Q: What are the two sequences?

A: The target is an MmcQ/YjbR family DNA-binding protein from Caulobacteraceae, possibly a single domain of it: MPVSPADARRLAAALPDVVDASSDRALNFQIDGKGFAWSWNERVHPKKPRVPRLDILAVRCPKDEKGPLQFANPEAFVQDPHYADYGAVVVRLDAIDEADLAELLAQGRESLLAAKRRPGGARTRRSPATR

The starting design is a 94-residue minibinder: DEILEILENLDPDEYEPEELYEILEYLVNEFEAEYGGKINSASFNRQIKYFRRMLRNILELILAGGSSEEIKELLKIFLKYFIKFVRRVLRRLA

Predicted complex (target, then binder):
Amino acid sequence: MPVSPADARRLAAALPDVVDASSDRALNFQIDGKGFAWSWNERVHPKKPRVPRLDILAVRCPKDEKGPLQFANPEAFVQDPHYADYGAVVVRLDAIDEADLAELLAQGRESLLAAKRRPGGARTRRSPATR
Amino acid sequence: DEILEILENLDPDEYEPEELYEILEYLVNEFEAEYGGKINSASFNRQIKYFRRMLRNILELILAGGSSEEIKELLKIFLKYFIKFVRRVLRRLA
């Protein structure tokens, strides 16, 4: 069954301490005031700003896990060069099952929390979606 | 490490796809058995799940009579990612 944006919000809300900061136009799931999953911003026209998609979600993911994760379910993920060297994967909600999305969201949350515990402080990178 | 040495000397072109599949499945199981408890990390466990899912997908293609060339190519991609994963785990434990 395809996952709807409402399903994604329900799954994110099931995770501990997650705040659903979504709007009518864009999903945004946060922990400690920082986003770990957000609506992917599509480049529709090369000379215009990207626009958010409710049906495609970016989720934080450690860089070394992206290859194995995406190769294990290649039809679900979008390859966006904007994200090539960034710690996130881009998933189509209509191509991933609910159990896989739940696990993806959980690891996104864990990845953000782990980054806060690293030596050298919690330097947060700006999401490509905010450029 | 014996698993890494096997992986680094493995020539995929010397094996039929089914043989290569069985070798790689064995090595995933052995690597998890030897290092899973030592590393004890969520990231390790997630990556083992991803590798097992890759293998399940490849097995399904084998059983459906898929192209030997396509199956071999998928197994080579698996091997590339798995070698990197094994190296990272061993480096972390060193």

Q: Where do they meet?

A: The binder's third and fourth helices face a mostly helical site. On the target, Gly67, Pro68, Leu69, Phe71 and Ala72 form a nonpolar patch, bordered by the acidic Asp64, Glu65, Asp100, Glu103 and Glu110. Every structure and outcome here is computed, not measured.

Q: Taking the binder edits in turn, where does p.Ser43Arg stand relative to the starting design?

A: Far behind in predicted binding. Ser43, on helix 3, hydrogen-bonds to target Glu65. Arginine might seem a natural partner for an acid, but the variant has no reliable docked arrangement, so its contacts cannot be read.

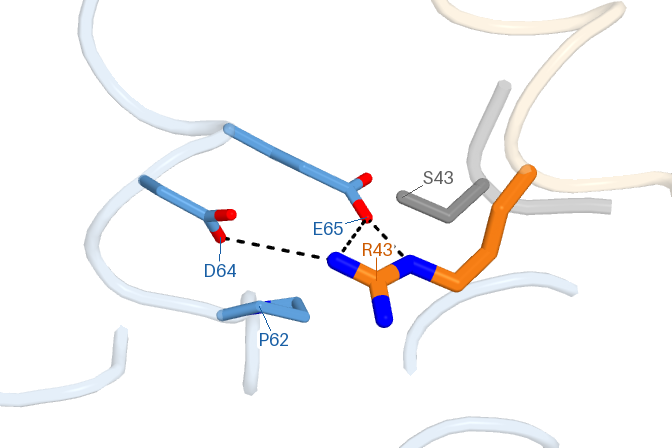
The p.Ser43Arg edit near target Pro62, Asp64 and Glu65, with the old side chain gray, the new one orange and target residues blue. Only one of the repeated predictions is pictured each time, with dashes for its possible hydrogen bonds; some don't hold up in repeat predictions, and the text doesn't count them.

Q: Does p.Tyr50Trp make the association less stable?

A: Yes, much less stable in the prediction. Tyr50, on helix 3, rests against target Pro68 and Leu69. With tryptophan, the binder cannot be placed with confidence. The larger double ring may not fit the space that tyrosine fills.

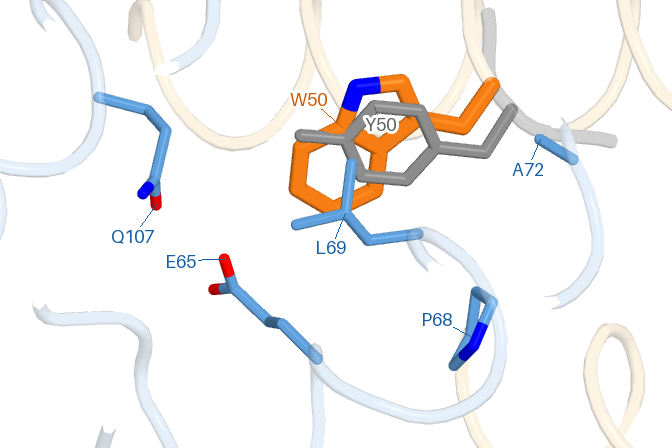
The p.Tyr50Trp edit with target Glu65, Pro68, Leu69, Ala72 and Gln107.

Q: Would p.Met54Ile give me a better binder?

A: Yes, a better predicted binder, and it becomes the working design. Both side chains reach from helix 3 to target Pro68, Phe71 and Ala72. Binder Arg53 even loses its hydrogen bond to the target's Ala72 backbone, so the list of contacts does not explain the gain. Isoleucine, branched and less flexible, may fit the patch more snugly.

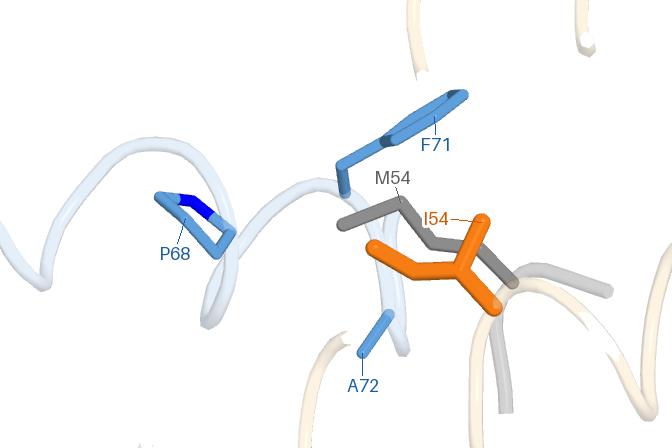
The p.Met54Ile edit with target Pro68, Phe71 and Ala72.

Q: What happens if p.Ser43Arg goes into this new working design?

A: Predicted binding falls sharply. Serine's hydrogen bond to target Glu65 gives way to salt bridges with Asp64 and Glu65 and packing against Pro62 and Glu65. Binder Arg53 also regains its backbone bond. These favorable-looking contacts leave the drop unexplained, though both results with arginine suggest that this position suits a small side chain.

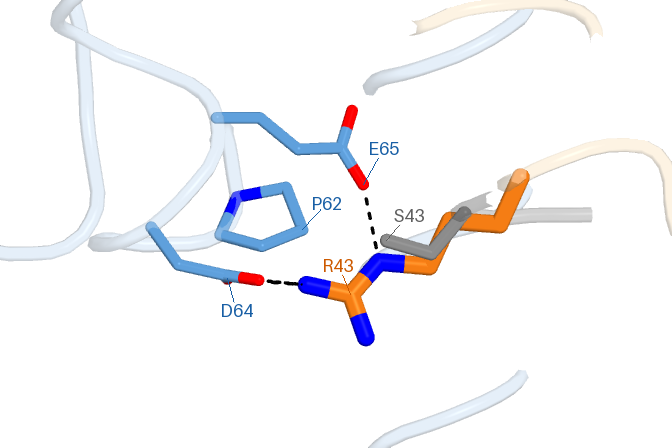
The p.Ser43Arg edit with target Pro62, Asp64 and Glu65.

Q: Does p.Tyr81Phe bind better or worse than the working design?

A: Neither: predicted binding is about the same, and Tyr81 stays. Either ring, projecting from helix 4, lies against target Gly67, Pro68 and Phe71. The hydroxyl appears to contribute little.

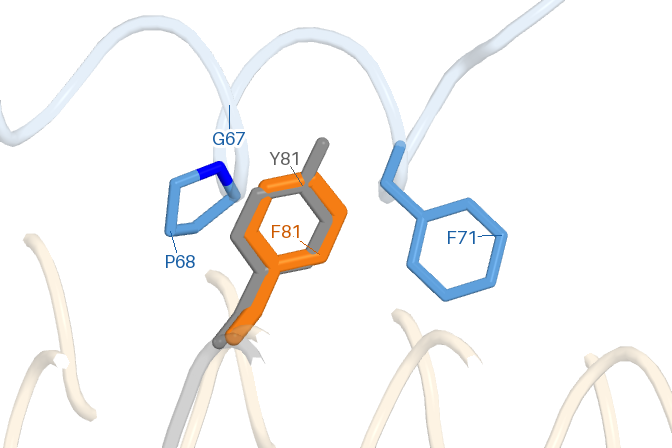
The p.Tyr81Phe edit with target Gly67, Pro68 and Phe71.

Q: Where does p.Lys84Glu stand?

A: Level with the working design in the prediction, so it is not adopted. Neither residue at this helix 4 position keeps in contact with the target, which probably explains why reversing the charge matters so little. Binder Arg53 and Arg88 gain hydrogen bonds to the backbones of target Ala72 and Asp64, respectively, without evident benefit.

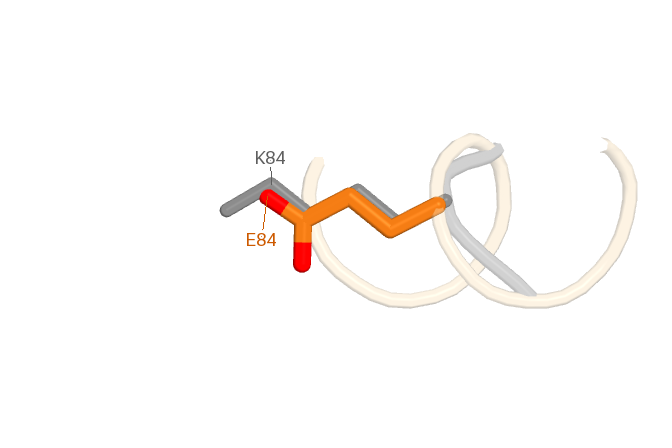
The p.Lys84Glu edit, with no target residue near enough to be drawn.

Q: Does p.Gln47Trp destabilize the complex?

A: Yes, the modelled association is far less stable. Gln47, on helix 3, sits against target Glu65, while tryptophan also reaches Asp64 and Pro68. But binder Ser43 loses its hydrogen bond to Glu65, and binder Phe51 and Ile54 both lose touch with Pro68. The bulky ring seems to gain its contacts at its neighbors' expense.

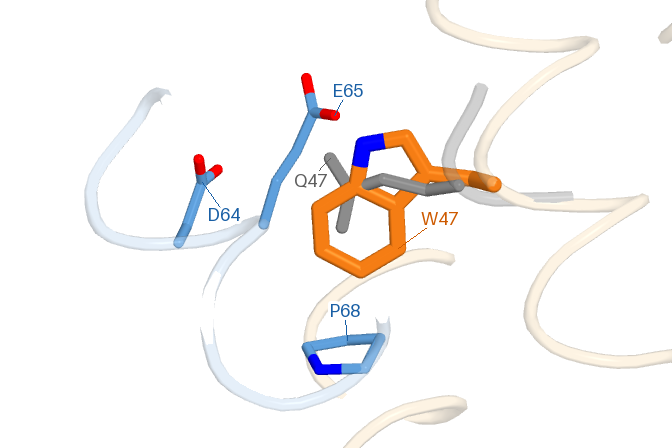
The p.Gln47Trp edit with target Asp64, Glu65 and Pro68.

Q: Would p.Arg46Gly be an improvement?

A: No, it is expected to bind far worse. Arg46, on helix 3, forms a salt bridge with target Glu65 and leans on Gln107. Glycine only grazes Glu103 and Gln107, and the binder shifts, bringing its Lys49 into a salt bridge with target Asp100 and its Tyr50 against Ala72. These apparently cannot replace the arginine's hold, and glycine may also loosen the helix.

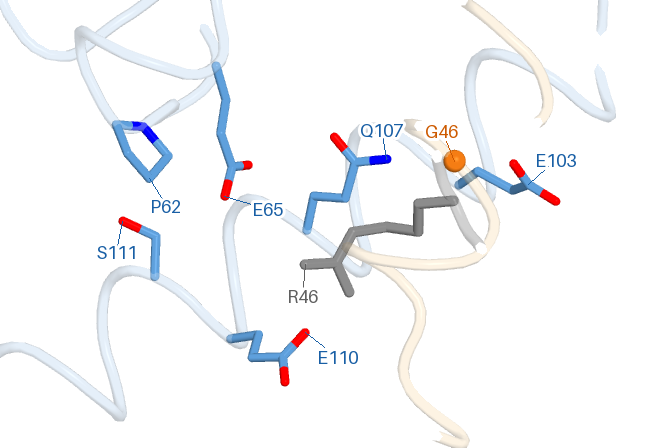
The p.Arg46Gly edit with target Pro62, Glu65, Glu103, Gln107, Glu110 and Ser111.

Q: What does p.Gln47Met do to binding?

A: Predicted binding increases, and the working design now carries p.Met54Ile + p.Gln47Met. Methionine keeps glutamine's contact with target Glu65 and adds one with Pro68. Slender, flexible and nonpolar, it probably reaches the proline ring without the crowding that tryptophan seems to cause.

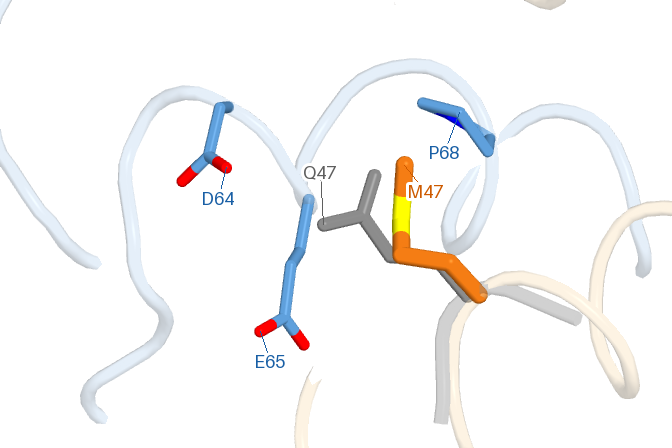
The p.Gln47Met edit with target Asp64, Glu65 and Pro68.

Q: Is p.Ile54Leu better or worse than that design?

A: Far worse, by prediction. Leucine still meets target Phe71 and Ala72 but loses Pro68, which both isoleucine and methionine touch. It has the same atoms as isoleucine but branches one carbon farther from the backbone, so shape appears to matter here as well as hydrophobicity.

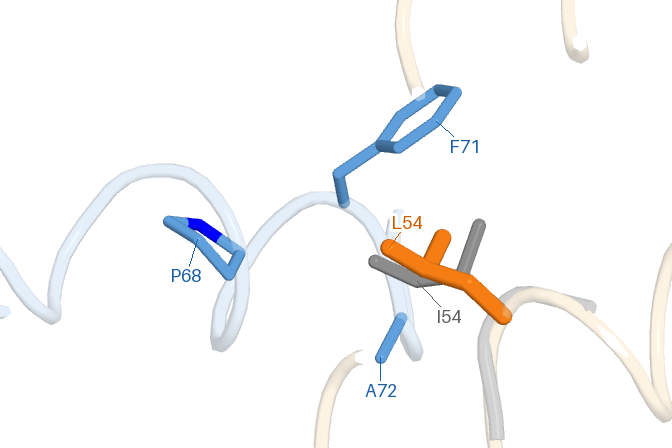
The p.Ile54Leu edit with target Pro68, Phe71 and Ala72.

Q: How does p.Tyr81Leu compare with the working design?

A: It falls behind in predicted binding. Leucine touches the same target residues, Gly67, Pro68 and Phe71, so no partner is lost. Since phenylalanine is tolerated, a broad aromatic face probably covers this surface better than a smaller branched chain.

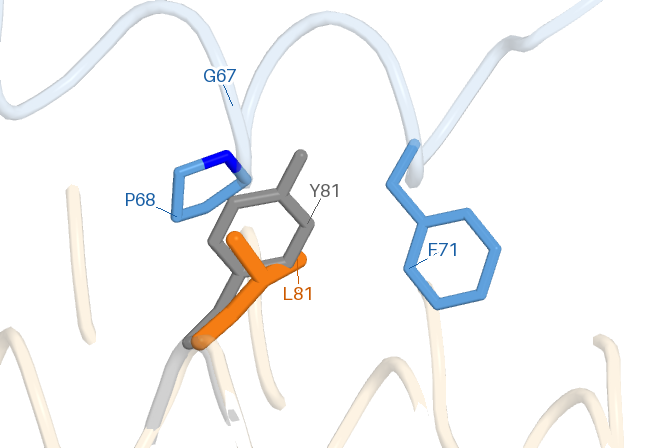
The p.Tyr81Leu edit with target Gly67, Pro68 and Phe71.

Q: Is the association less stable with p.Lys49Tyr?

A: Yes, its computed stability drops. Lys49, on helix 3, makes a salt bridge with target Glu103. Tyrosine hydrogen-bonds to that residue and lies against it, but a neutral partner seems a poorer match for this acidic edge than a positive charge.

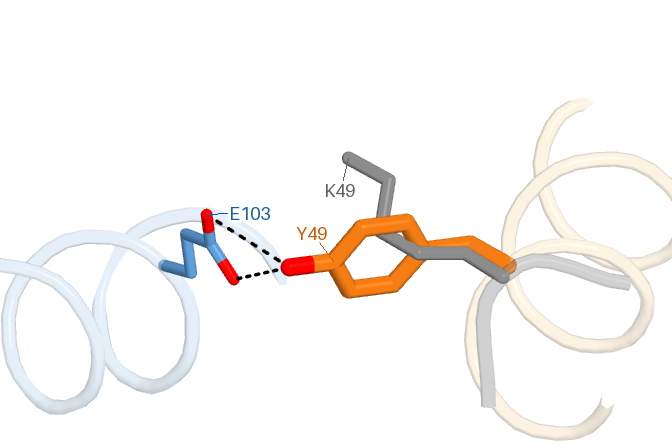
The p.Lys49Tyr edit with target Glu103.

Q: Would I get a better binder from p.Tyr50Lys?

A: No, a much worse one in the prediction. Tyrosine packs against target Pro68 and Leu69, whereas the lysine variant yields no trustworthy placement. A flexible, charged chain is presumably a poor cover for those nonpolar residues. Together with the tryptophan result, this suggests that both size and chemistry are constrained here.

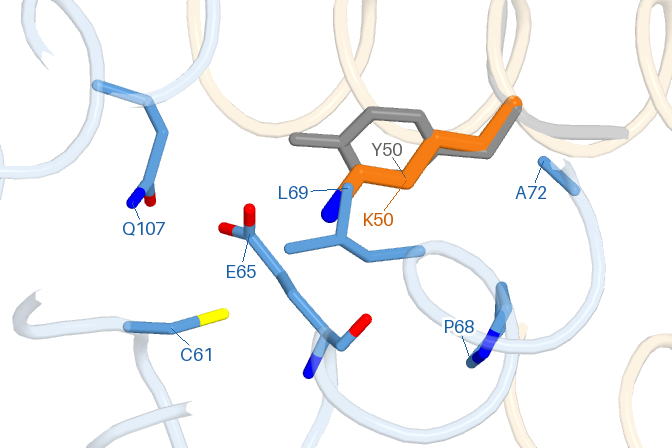
The p.Tyr50Lys variant laid onto the earlier design's pose, with target Cys61, Glu65, Pro68, Leu69, Ala72 and Gln107.

Q: What happens to binding with p.Arg92Tyr?

A: It is predicted to stay about the same, so the working design keeps Arg92. This position lies near the end of helix 4, where neither side chain makes a lasting contact with the target, so there is probably little to gain or lose.

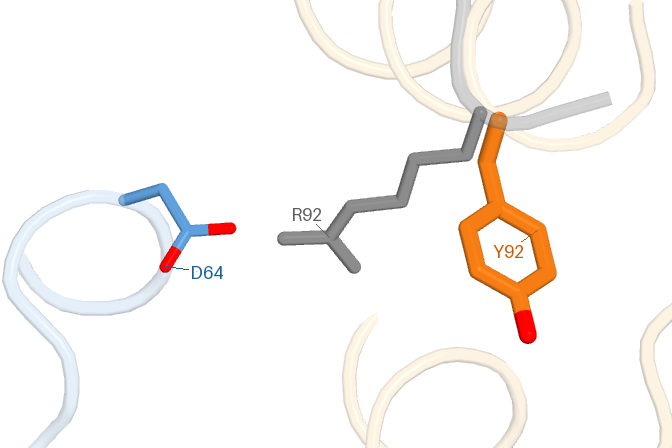
The p.Arg92Tyr edit with target Asp64.

Q: Does p.Asn57Glu bind better or worse?

A: Much worse, as modelled. Asn57, on helix 3, hydrogen-bonds to the backbone of target Ala72, while glutamate finds no consistent partner. Asparagine's amide can donate a hydrogen bond to a backbone carbonyl and a charged carboxylate cannot, which may account for the loss.

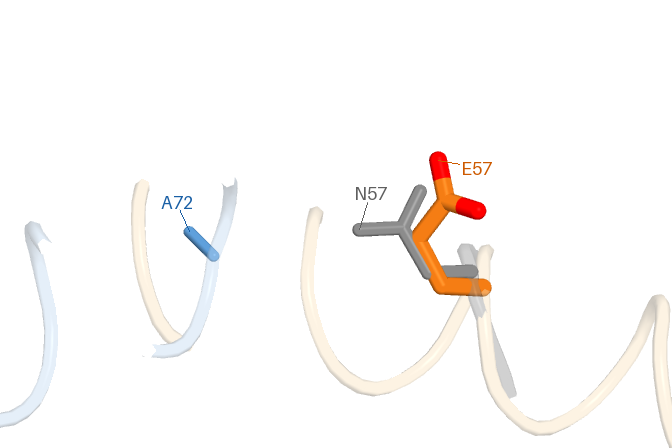
The p.Asn57Glu edit with target Ala72.

Q: Where does p.Arg53Lys stand?

A: Behind the working design in the prediction. In that design, Arg53 on helix 3 packs against target Ala72, hydrogen-bonds to its backbone and forms a salt bridge with Asp100. Lysine keeps all but the hydrogen bond. Arginine's broader head may serve both partners better, though that bond comes and goes in other designs and may not be the whole explanation.

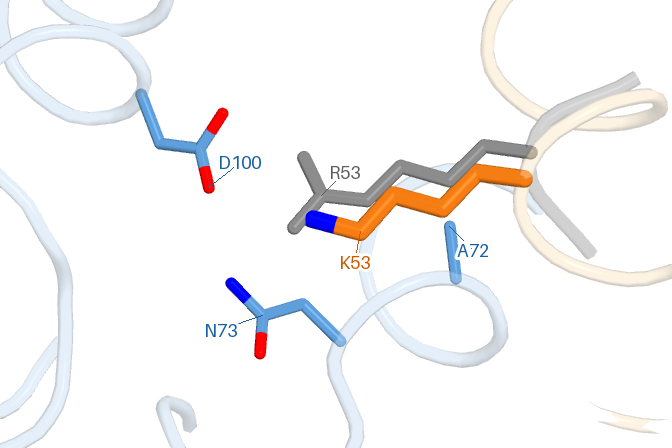
The p.Arg53Lys edit with target Ala72, Asn73 and Asp100.

Q: Does p.Met47Glu make the association less stable?

A: Yes, far less stable by prediction. Methionine lies against target Glu65 and Pro68. Glutamate loses the proline contact and places a negative charge close to Glu65. Repulsion is a likely cause, since neutral, similarly sized glutamine is tolerated here.

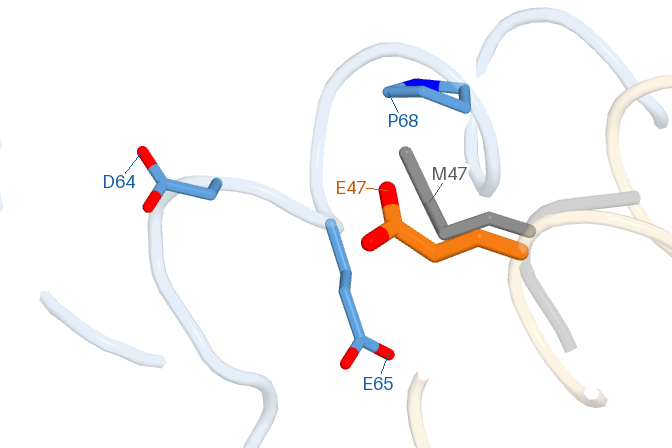
The p.Met47Glu edit with target Asp64, Glu65 and Pro68.

Q: Which design is best overall?

A: The one carrying p.Gln47Met + p.Met54Ile. Its interface is confidently modelled, and it is predicted to bind far better than the starting design. Its sequence is: DEILEILENLDPDEYEPEELYEILEYLVNEFEAEYGGKINSASFNRMIKYFRRILRNILELILAGGSSEEIKELLKIFLKYFIKFVRRVLRRLA

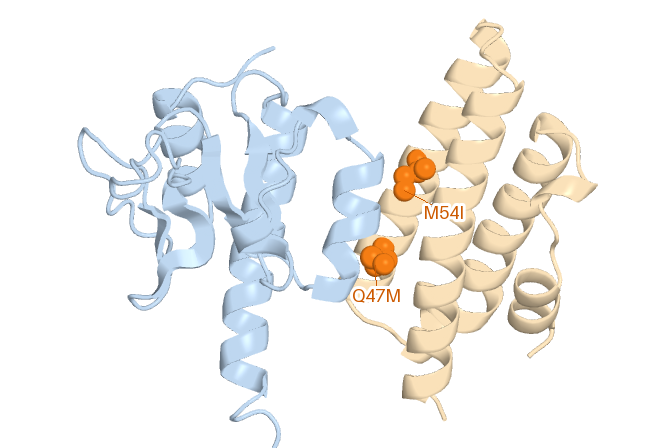
The whole final complex, with the target pale blue, the binder pale orange and the side chains that differ from the start as orange spheres.

Q: What does this target want from a binder?

A: The predictions favor closely fitted cover for the target's nonpolar patch, especially Pro68. On the binder, that means methionine at 47, tyrosine at 50, isoleucine at 54 and either tyrosine or phenylalanine at 81. Binder Phe51 also meets Pro68, and Leu74 and Ile77 meet target Phe71, though these positions are untested.

Around the patch, they favor positive charges facing the target's acids: binder Arg46 to Glu65, Lys49 to Glu103 and Arg53 to Asp100. Binder Arg88 pairs with Asp64 but is also untested. Small neutral hydrogen-bond donors suit binder positions 43 and 57, with serine meeting target Glu65 and asparagine the Ala72 backbone. Positions 84 and 92 appear to matter little.

The predictions disfavor tryptophan at binder positions 47 and 50, leucine at 54 and 81, glutamate at 47 and 57, lysine at 50 and 53, and removing the charge at 46 or 49. They also disfavor arginine at 43, even when it forms salt bridges, so extra contacts alone do not mean better predicted binding.